Scientist: The target is a DUF4258 domain-containing protein from Chloroflexota: MTRYTRHARSQMALRRISEAEVEEVLRRYHTHYKDRQDNDIYVGHPGGRRVKVVVAKHSEPPLIITAAD

The starting nanobody is: QVQLVESGGGPVEAGGSLRLSCAASGRTDSIVTLAWFRQAPGKEREFLSVLYWELGSTSIADSVKGRFTMSRDPAKITVYLQMNGLKPEDTAVYYCAAANDYLFDGPYNEKDFGDWGQGTQVTVSS

Structure prediction before any mutation:
């Protein structure tokens, strides 16, 4: 089950990004790369809206650090 | 409205070690990212390391990887920079900085940080 940091919850609330949209990005992304902290970045368009999701490296189940639009 | 106070600097001989501390106070609940920078005489401020507060994950600049390590103490709202194998070129003022957001995809610029400490001098003699 996907987990969320406090910062992720705050950013998702601010930007009105749902857990369903985050999970859709993780299933159906068009872009994936690593940031400088070696965390995974996924970009997708759930519902036609661009959503970028940052996932903590080596997390299982996935731990979401933040989401942005 | 976050206050940052660095300590632990001073003179040290080449090959030696120091641990710098940065204690945060004030609106510490706004802190998301903490970083160490340094500024050597006549040079621009250089990024050294970054820490994501909530998880304690870090990234270290290539120039000091293997010698410097960043860590935290959540109980004290304090971050550390452990510096080993010090060289005269490490002589600089070391700064702690804080930001209220997760910083995507460096480079980590001083402009990304809204709160700064006063700095602590590290002087490495040969």
């Amino acid at each position: 089950m996907t987990r969320y940091t406090r910062h992720a919850r705050s950013q998702m609330a601010l930007r009105r990004i749902s857990e369903a949209e985050v999970e859709e990005v993780l299933r159906r992304y068009h872009t994936h790369y690593k940031d400088r902290q070696d965390n995974d970045i996924y970009v997708g368009h759930p519902g036609g809206r661009r959503v970028k999701v940052v996932v903590a490296k080596h997390s299982e189940p996935p731990l979401i650090i933040t989401a942005a639009d | 409205q976050v206050q940052l106070v660095e300590s632990g600097g001073g003179p040290v001989e080449a090959g030696g070690s120091l641990r710098l501390s940065c204690a945060a106070s004030g609106r510490t609940d706004s802190i998301v990212t903490l970083a160490w920078f340094r500024q050597a005489p006549g040079k621009e401020r250089e990024f050294l390391s970054v820490l994501y507060w909530e998880l304690g994950s870090t990234s270290i600049a290539d120039s000091v990887k293997g010698r410097f390590t960043m860590s935290r103490d959540p109980a004290k709202i304090t971050v550390y920079l452990q510096m080993n194998g010090l060289k005269p070129e490490d002589t600089a003022v070391y700064y702690c900085a804080a930001a209220n957001d997760y910083l995507f995809d460096g480079p980590y610029n001083e402009k990304d940080f809204g709160d700064w400490g006063q700095g602590t001098q590290v002087t490495v003699s040969s």

All structures and binding outcomes here are computed predictions, not measurements.

Numbering sequentially along each chain, would S57T in the binder's CDR2 count as an affinity-maturing swap?

Colleague: No, predicted affinity stays flat. Binder Ser57 only grazes target Gln37, whereas threonine hydrogen-bonds to it. That bond brings no evident benefit, so serine stays.

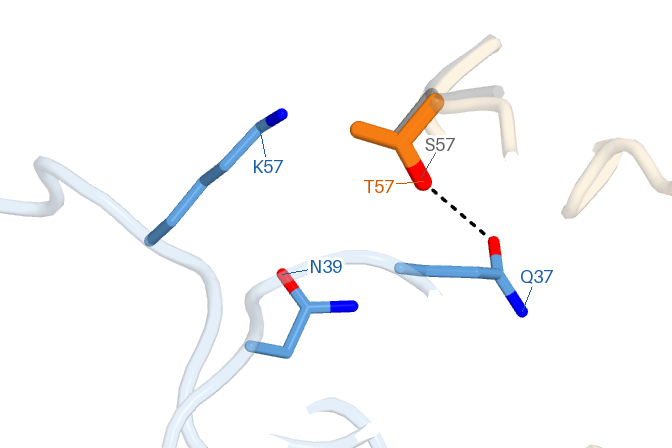
S57T beside target Gln37, Asn39 and Lys57, with the old side chain gray, the new one orange and target residues blue. In every panel, a dashed line is a polar contact in that particular model; the discussion ignores those that don't recur across predictions.

Scientist: Does P107S in CDR3 leave binding intact?

Colleague: Yes, and predicted binding improves. Both side chains merely brush target Arg36, but elsewhere the backbone of binder Asp29 gains a hydrogen bond to target Arg6. Removing proline's constraint may let the binder settle differently. Ser107 enters the parent sequence, the baseline for the next step.

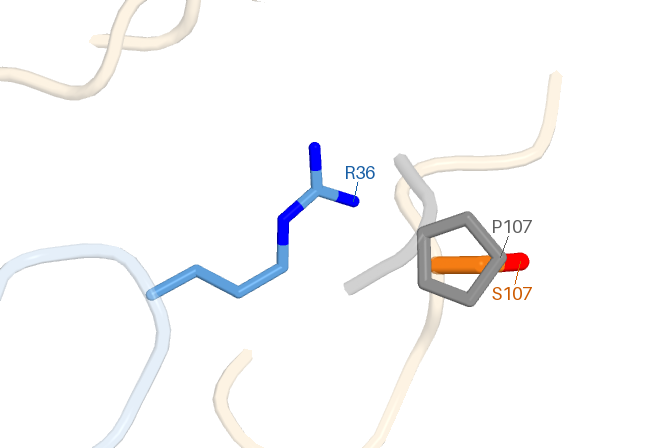
P107S beside target Arg36.

Scientist: How does F104L in CDR3 affect the thermodynamic favorability of binding?

Colleague: It is essentially unaffected in the prediction. Phenylalanine lies against target Asp35, Ile41, Lys52, Val54 and Thr66, while the smaller leucine keeps only Val54. The ring's broad coverage seems dispensable, but the swap is not adopted.

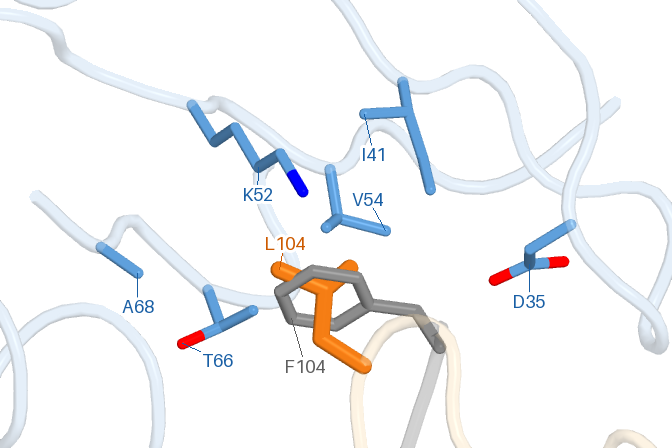
F104L among target Asp35, Ile41, Lys52, Val54 and Thr66.

Scientist: If we introduce S59Q in CDR2, should the binder improve?

Colleague: No, expect a decline. Serine hydrogen-bonds to the backbone of target Arg36 and nestles against Arg36 and Gln37. Glutamine keeps only the Arg36 packing, and binder Val50 and Tyr102 also lose contact with target Gln37. The longer side chain probably cannot fit this close approach.

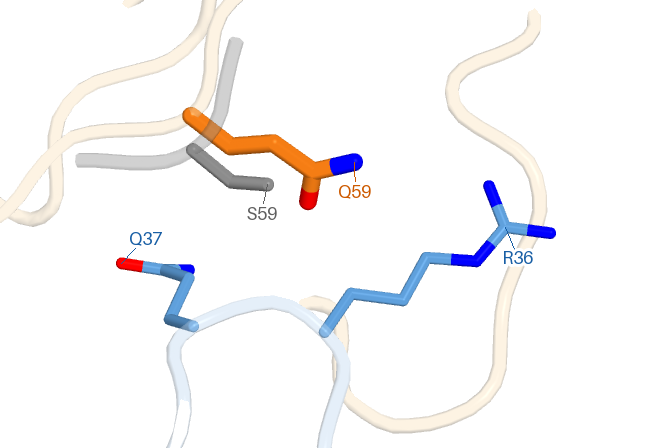
S59Q beside target Arg36 and Gln37.

Scientist: Does E54S in CDR2 retain, exceed or fall short of the parent sequence's binding?

Colleague: It is predicted to fall far short. Glutamate rests against target Thr5 and hydrogen-bonds to the backbone of target Arg6. Serine is probably too short to do this, though the variant has no reliable pose to inspect.

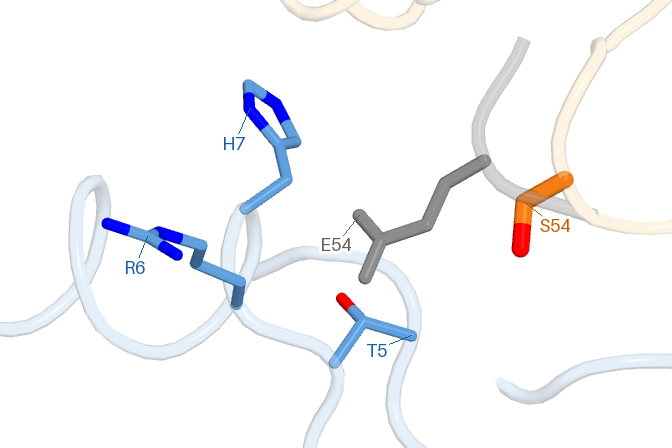
E54S near target Thr5, Arg6 and His7.

Scientist: Would Y102A in CDR3 mature affinity?

Colleague: No, it sharply erodes predicted affinity. Tyrosine hydrogen-bonds to target Asp35 and Asn39 while covering Gln37, Val54, Ile65 and Thr66. The variant's placement is uncertain, but a methyl group presumably replaces neither the polar tip nor the broad ring.

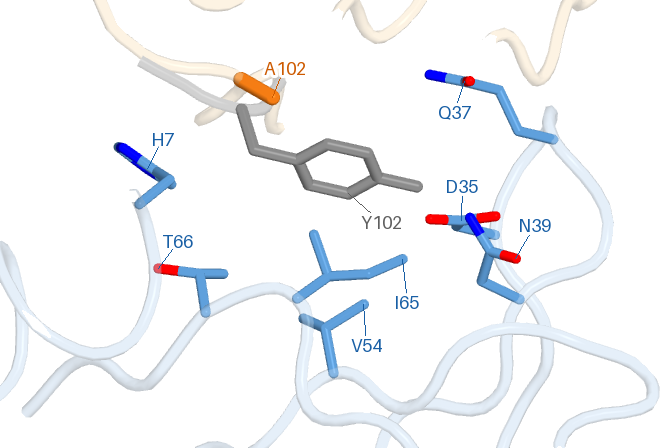
Y102A laid onto the parent sequence's pose, with target Asp35, Gln37, Asn39, Val54, Ile65 and Thr66.

Scientist: Does binding hold up with Y52F in CDR2?

Colleague: Yes, and it is predicted to improve greatly. Tyrosine hydrogen-bonds to target Thr5 and contacts Ile65. Phenylalanine gives up that bond, keeps Ile65 and adds target His7, while binder Asp29 loses its bond to target Arg6. Perhaps stripping water from the hydroxyl costs more than its bond repays. Phe52 joins Ser107 in the parent sequence.

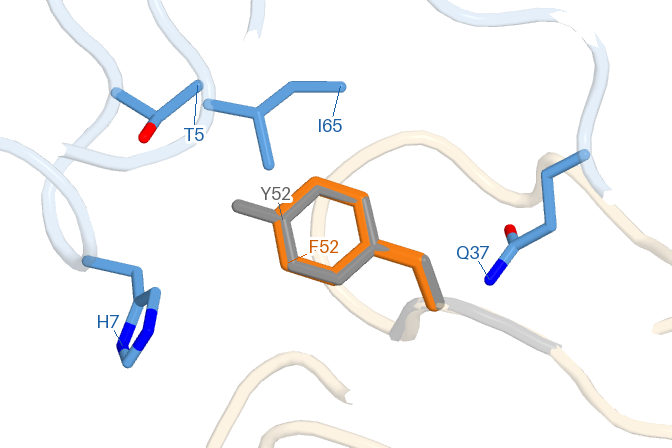
Y52F near target Thr5, His7 and Ile65.

Scientist: What does S57Y do to the favorability of binding?

Colleague: It goes down steeply in the prediction. In this parent sequence, binder Ser57 hydrogen-bonds to target Gln37. Tyrosine trades that for packing against target Asn39, Ala56, Lys57 and Ile65, while binder Val50 loses target Gln37 and binder Phe52 loses target His7. The added bulk seems to displace its neighbors.

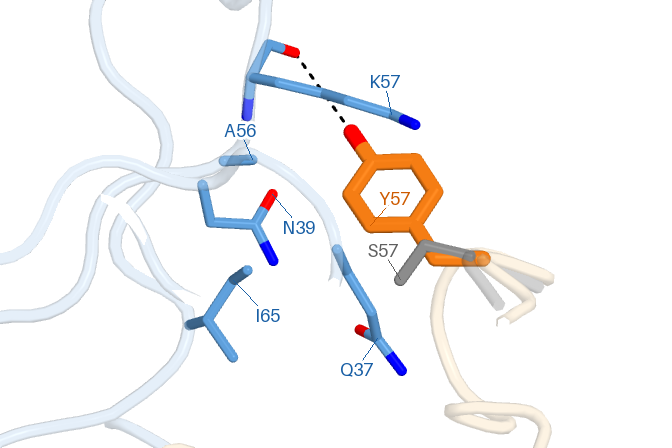
S57Y among target Gln37, Asn39, Ala56, Lys57 and Ile65.

Scientist: Should we expect an improvement from S59E?

Colleague: No, expect a large decline. Glutamate keeps the packing and forms a salt bridge with target Arg36, but serine's bond to that residue's backbone disappears, and binder Phe52 loses target His7. Glutamine loses the same bond, suggesting that serine's close fit matters more than pairing charges.

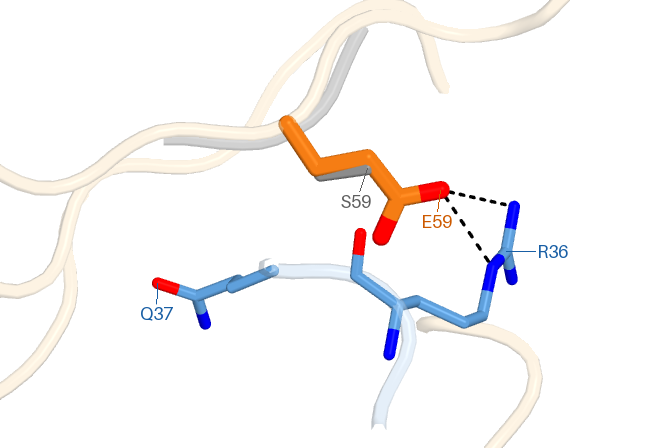
S59E beside target Arg36 and Gln37.

Scientist: Does F52R match, beat or trail the parent sequence?

Colleague: It trails far behind in predicted binding. Phenylalanine sits against target His7 and Ile65, whereas the arginine variant cannot be placed with confidence. A long, charged side chain probably suits this partly nonpolar spot poorly.

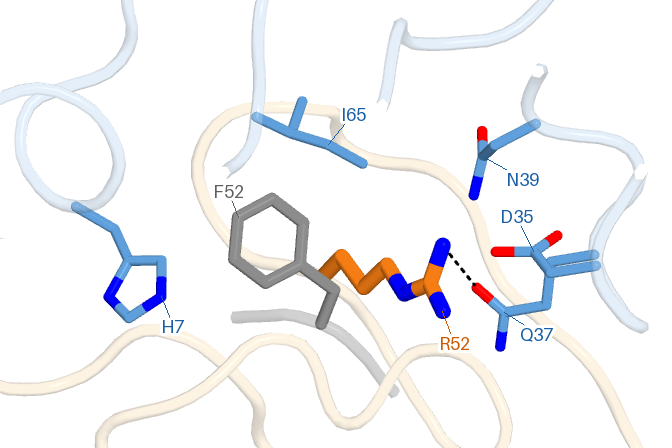
F52R near target His7, Asp35, Gln37, Asn39 and Ile65.

Scientist: Is S57D an affinity-maturing swap?

Colleague: No, modeled affinity drops heavily. Aspartate loses the bond to target Gln37 and only skims target Asn39 and Lys57. The backbone of binder Gly106 gains a bond to target Arg36, but binder Asp105 loses its salt bridge with target Lys52, and binder Phe52 and Tyr102 lose target His7 and Gln37, respectively. A charge without a good partner may unsettle the wider interface.

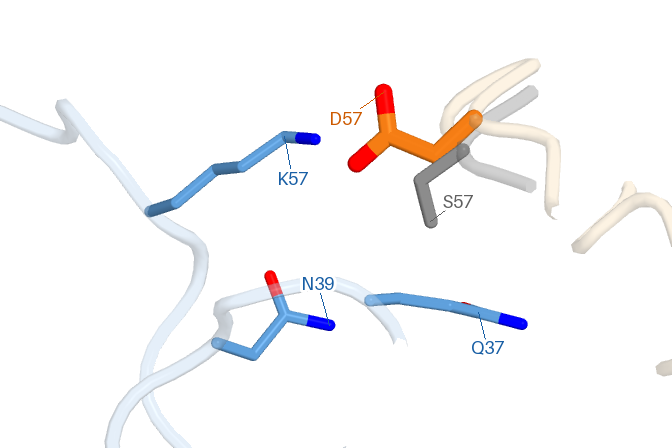
S57D beside target Gln37, Asn39 and Lys57.

Scientist: Does F104L leave binding intact in the current parent sequence?

Colleague: Yes, and this time predicted binding improves, so Leu104 is carried forward. Phenylalanine contacts target Ile41, Lys52, Val54 and Thr66, and leucine keeps Lys52 and Val54. Those contacts don't explain the gain. The parent sequence differs from the earlier F104L step only by Y52F, so the benefit appears to depend on that swap.

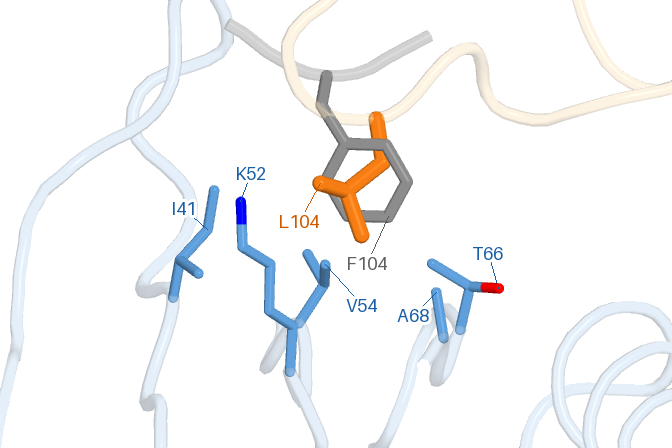
F104L among target Ile41, Lys52, Val54 and Thr66.

Scientist: How does the favorability of binding respond to F52M?

Colleague: It is computed to fall sharply. Binder Phe52 now rests on target Ile65 alone, and methionine hardly reaches that residue or target Gln37. A flexible chain apparently cannot stand in for the flat ring.

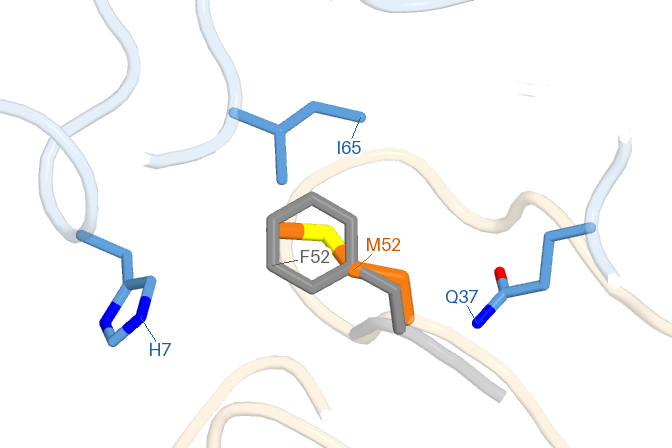
F52M near target His7, Gln37 and Ile65.

Scientist: If we introduce F52L, should the binder improve?

Colleague: No, expect a decline. Leucine still contacts target Ile65, and binder Phe47 and Tyr108 gain packing on target Arg36 and Gln37, respectively. However, hydrogen bonds vanish between binder Ser57 and target Gln37 and between the binder's Tyr102 backbone and target His7, and binder Ser59 stops packing against target Arg36. The branched shape may shift the binder's seating.

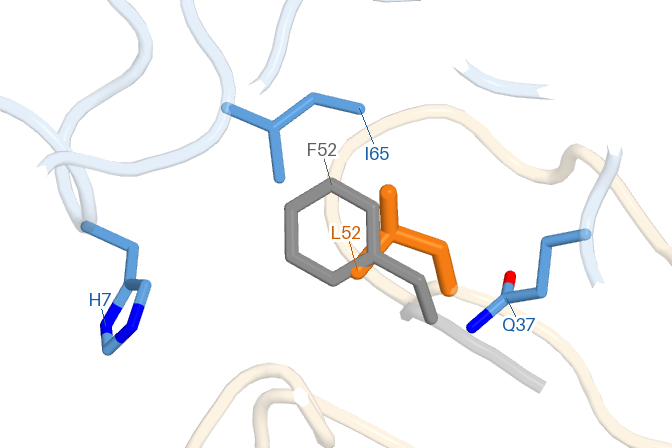
F52L near target His7, Gln37 and Ile65.

Scientist: Does Y108W in CDR3 retain, exceed or fall short of the parent sequence's binding?

Colleague: It falls short in the prediction. Tyrosine leans on target Arg36 and hydrogen-bonds to Gln37. Tryptophan touches both without that bond, and binder Ser59 loses its packing against target Arg36. The missing hydroxyl or the larger ring could be responsible.

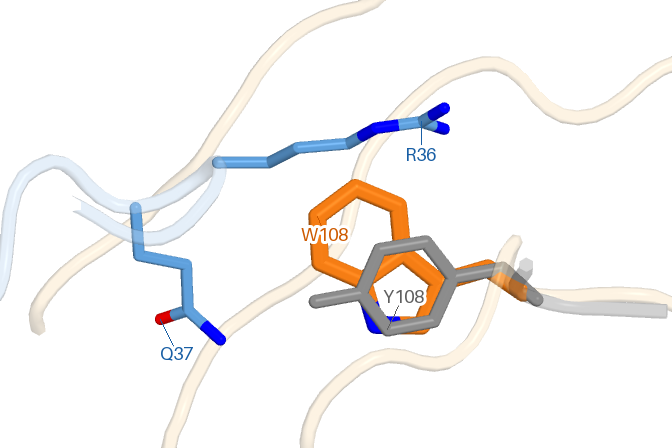
Y108W beside target Arg36 and Gln37.

Scientist: Would S57L mature affinity?

Colleague: No, it severely erodes predicted affinity. Leucine exchanges the hydrogen bond to target Gln37 for contact with target Lys57. Binder Ser59 and Leu104 lose packing against target Arg36 and Lys52, respectively, and the binder's Tyr102 backbone loses its bond to target His7. Again, bulk here seems disruptive.

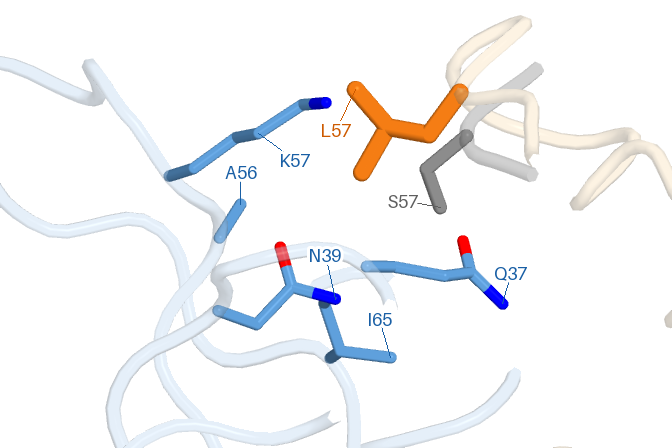
S57L among target Gln37, Asn39, Ala56, Lys57 and Ile65.

Scientist: Which design comes out best overall?

Colleague: The one carrying Y52F, F104L and P107S, which has a confidently modeled interface and is predicted to bind far better than the start: QVQLVESGGGPVEAGGSLRLSCAASGRTDSIVTLAWFRQAPGKEREFLSVLFWELGSTSIADSVKGRFTMSRDPAKITVYLQMNGLKPEDTAVYYCAAANDYLLDGSYNEKDFGDWGQGTQVTVSS

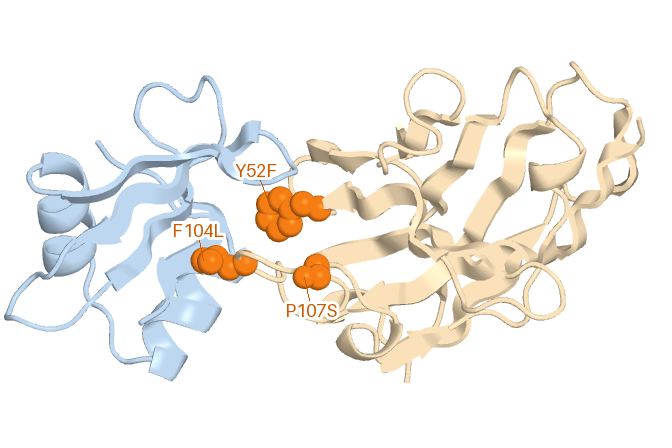
The final complex, with the target pale blue, the binder pale orange and the side chains changed by Y52F, F104L and P107S as orange spheres.

Scientist: So what does this target want from a binder?

Colleague: The predictions favor two anchors: binder Tyr102, bonding to target Asp35 and Asn39 while covering the strand surface, and binder Glu54, reaching the target backbone at Arg6 and His7. Shortening either is expected to cost heavily.

Against target Ile65, they favor phenylalanine at binder position 52 over tyrosine, leucine, methionine or arginine. With that ring in place, leucine is preferred at binder position 104, beside target Lys52 and Val54, and serine is favored over proline at binder position 107.

Around target Arg36 and Gln37, they favor neutral hydrogen-bonding side chains on the binder: tyrosine at 108, serine at 59, and serine at 57, where threonine also looks tolerable. Avoid tryptophan at 108, and bulk or negative charge at 57 and 59, where new contacts, even a salt bridge, are not predicted to repay what is lost.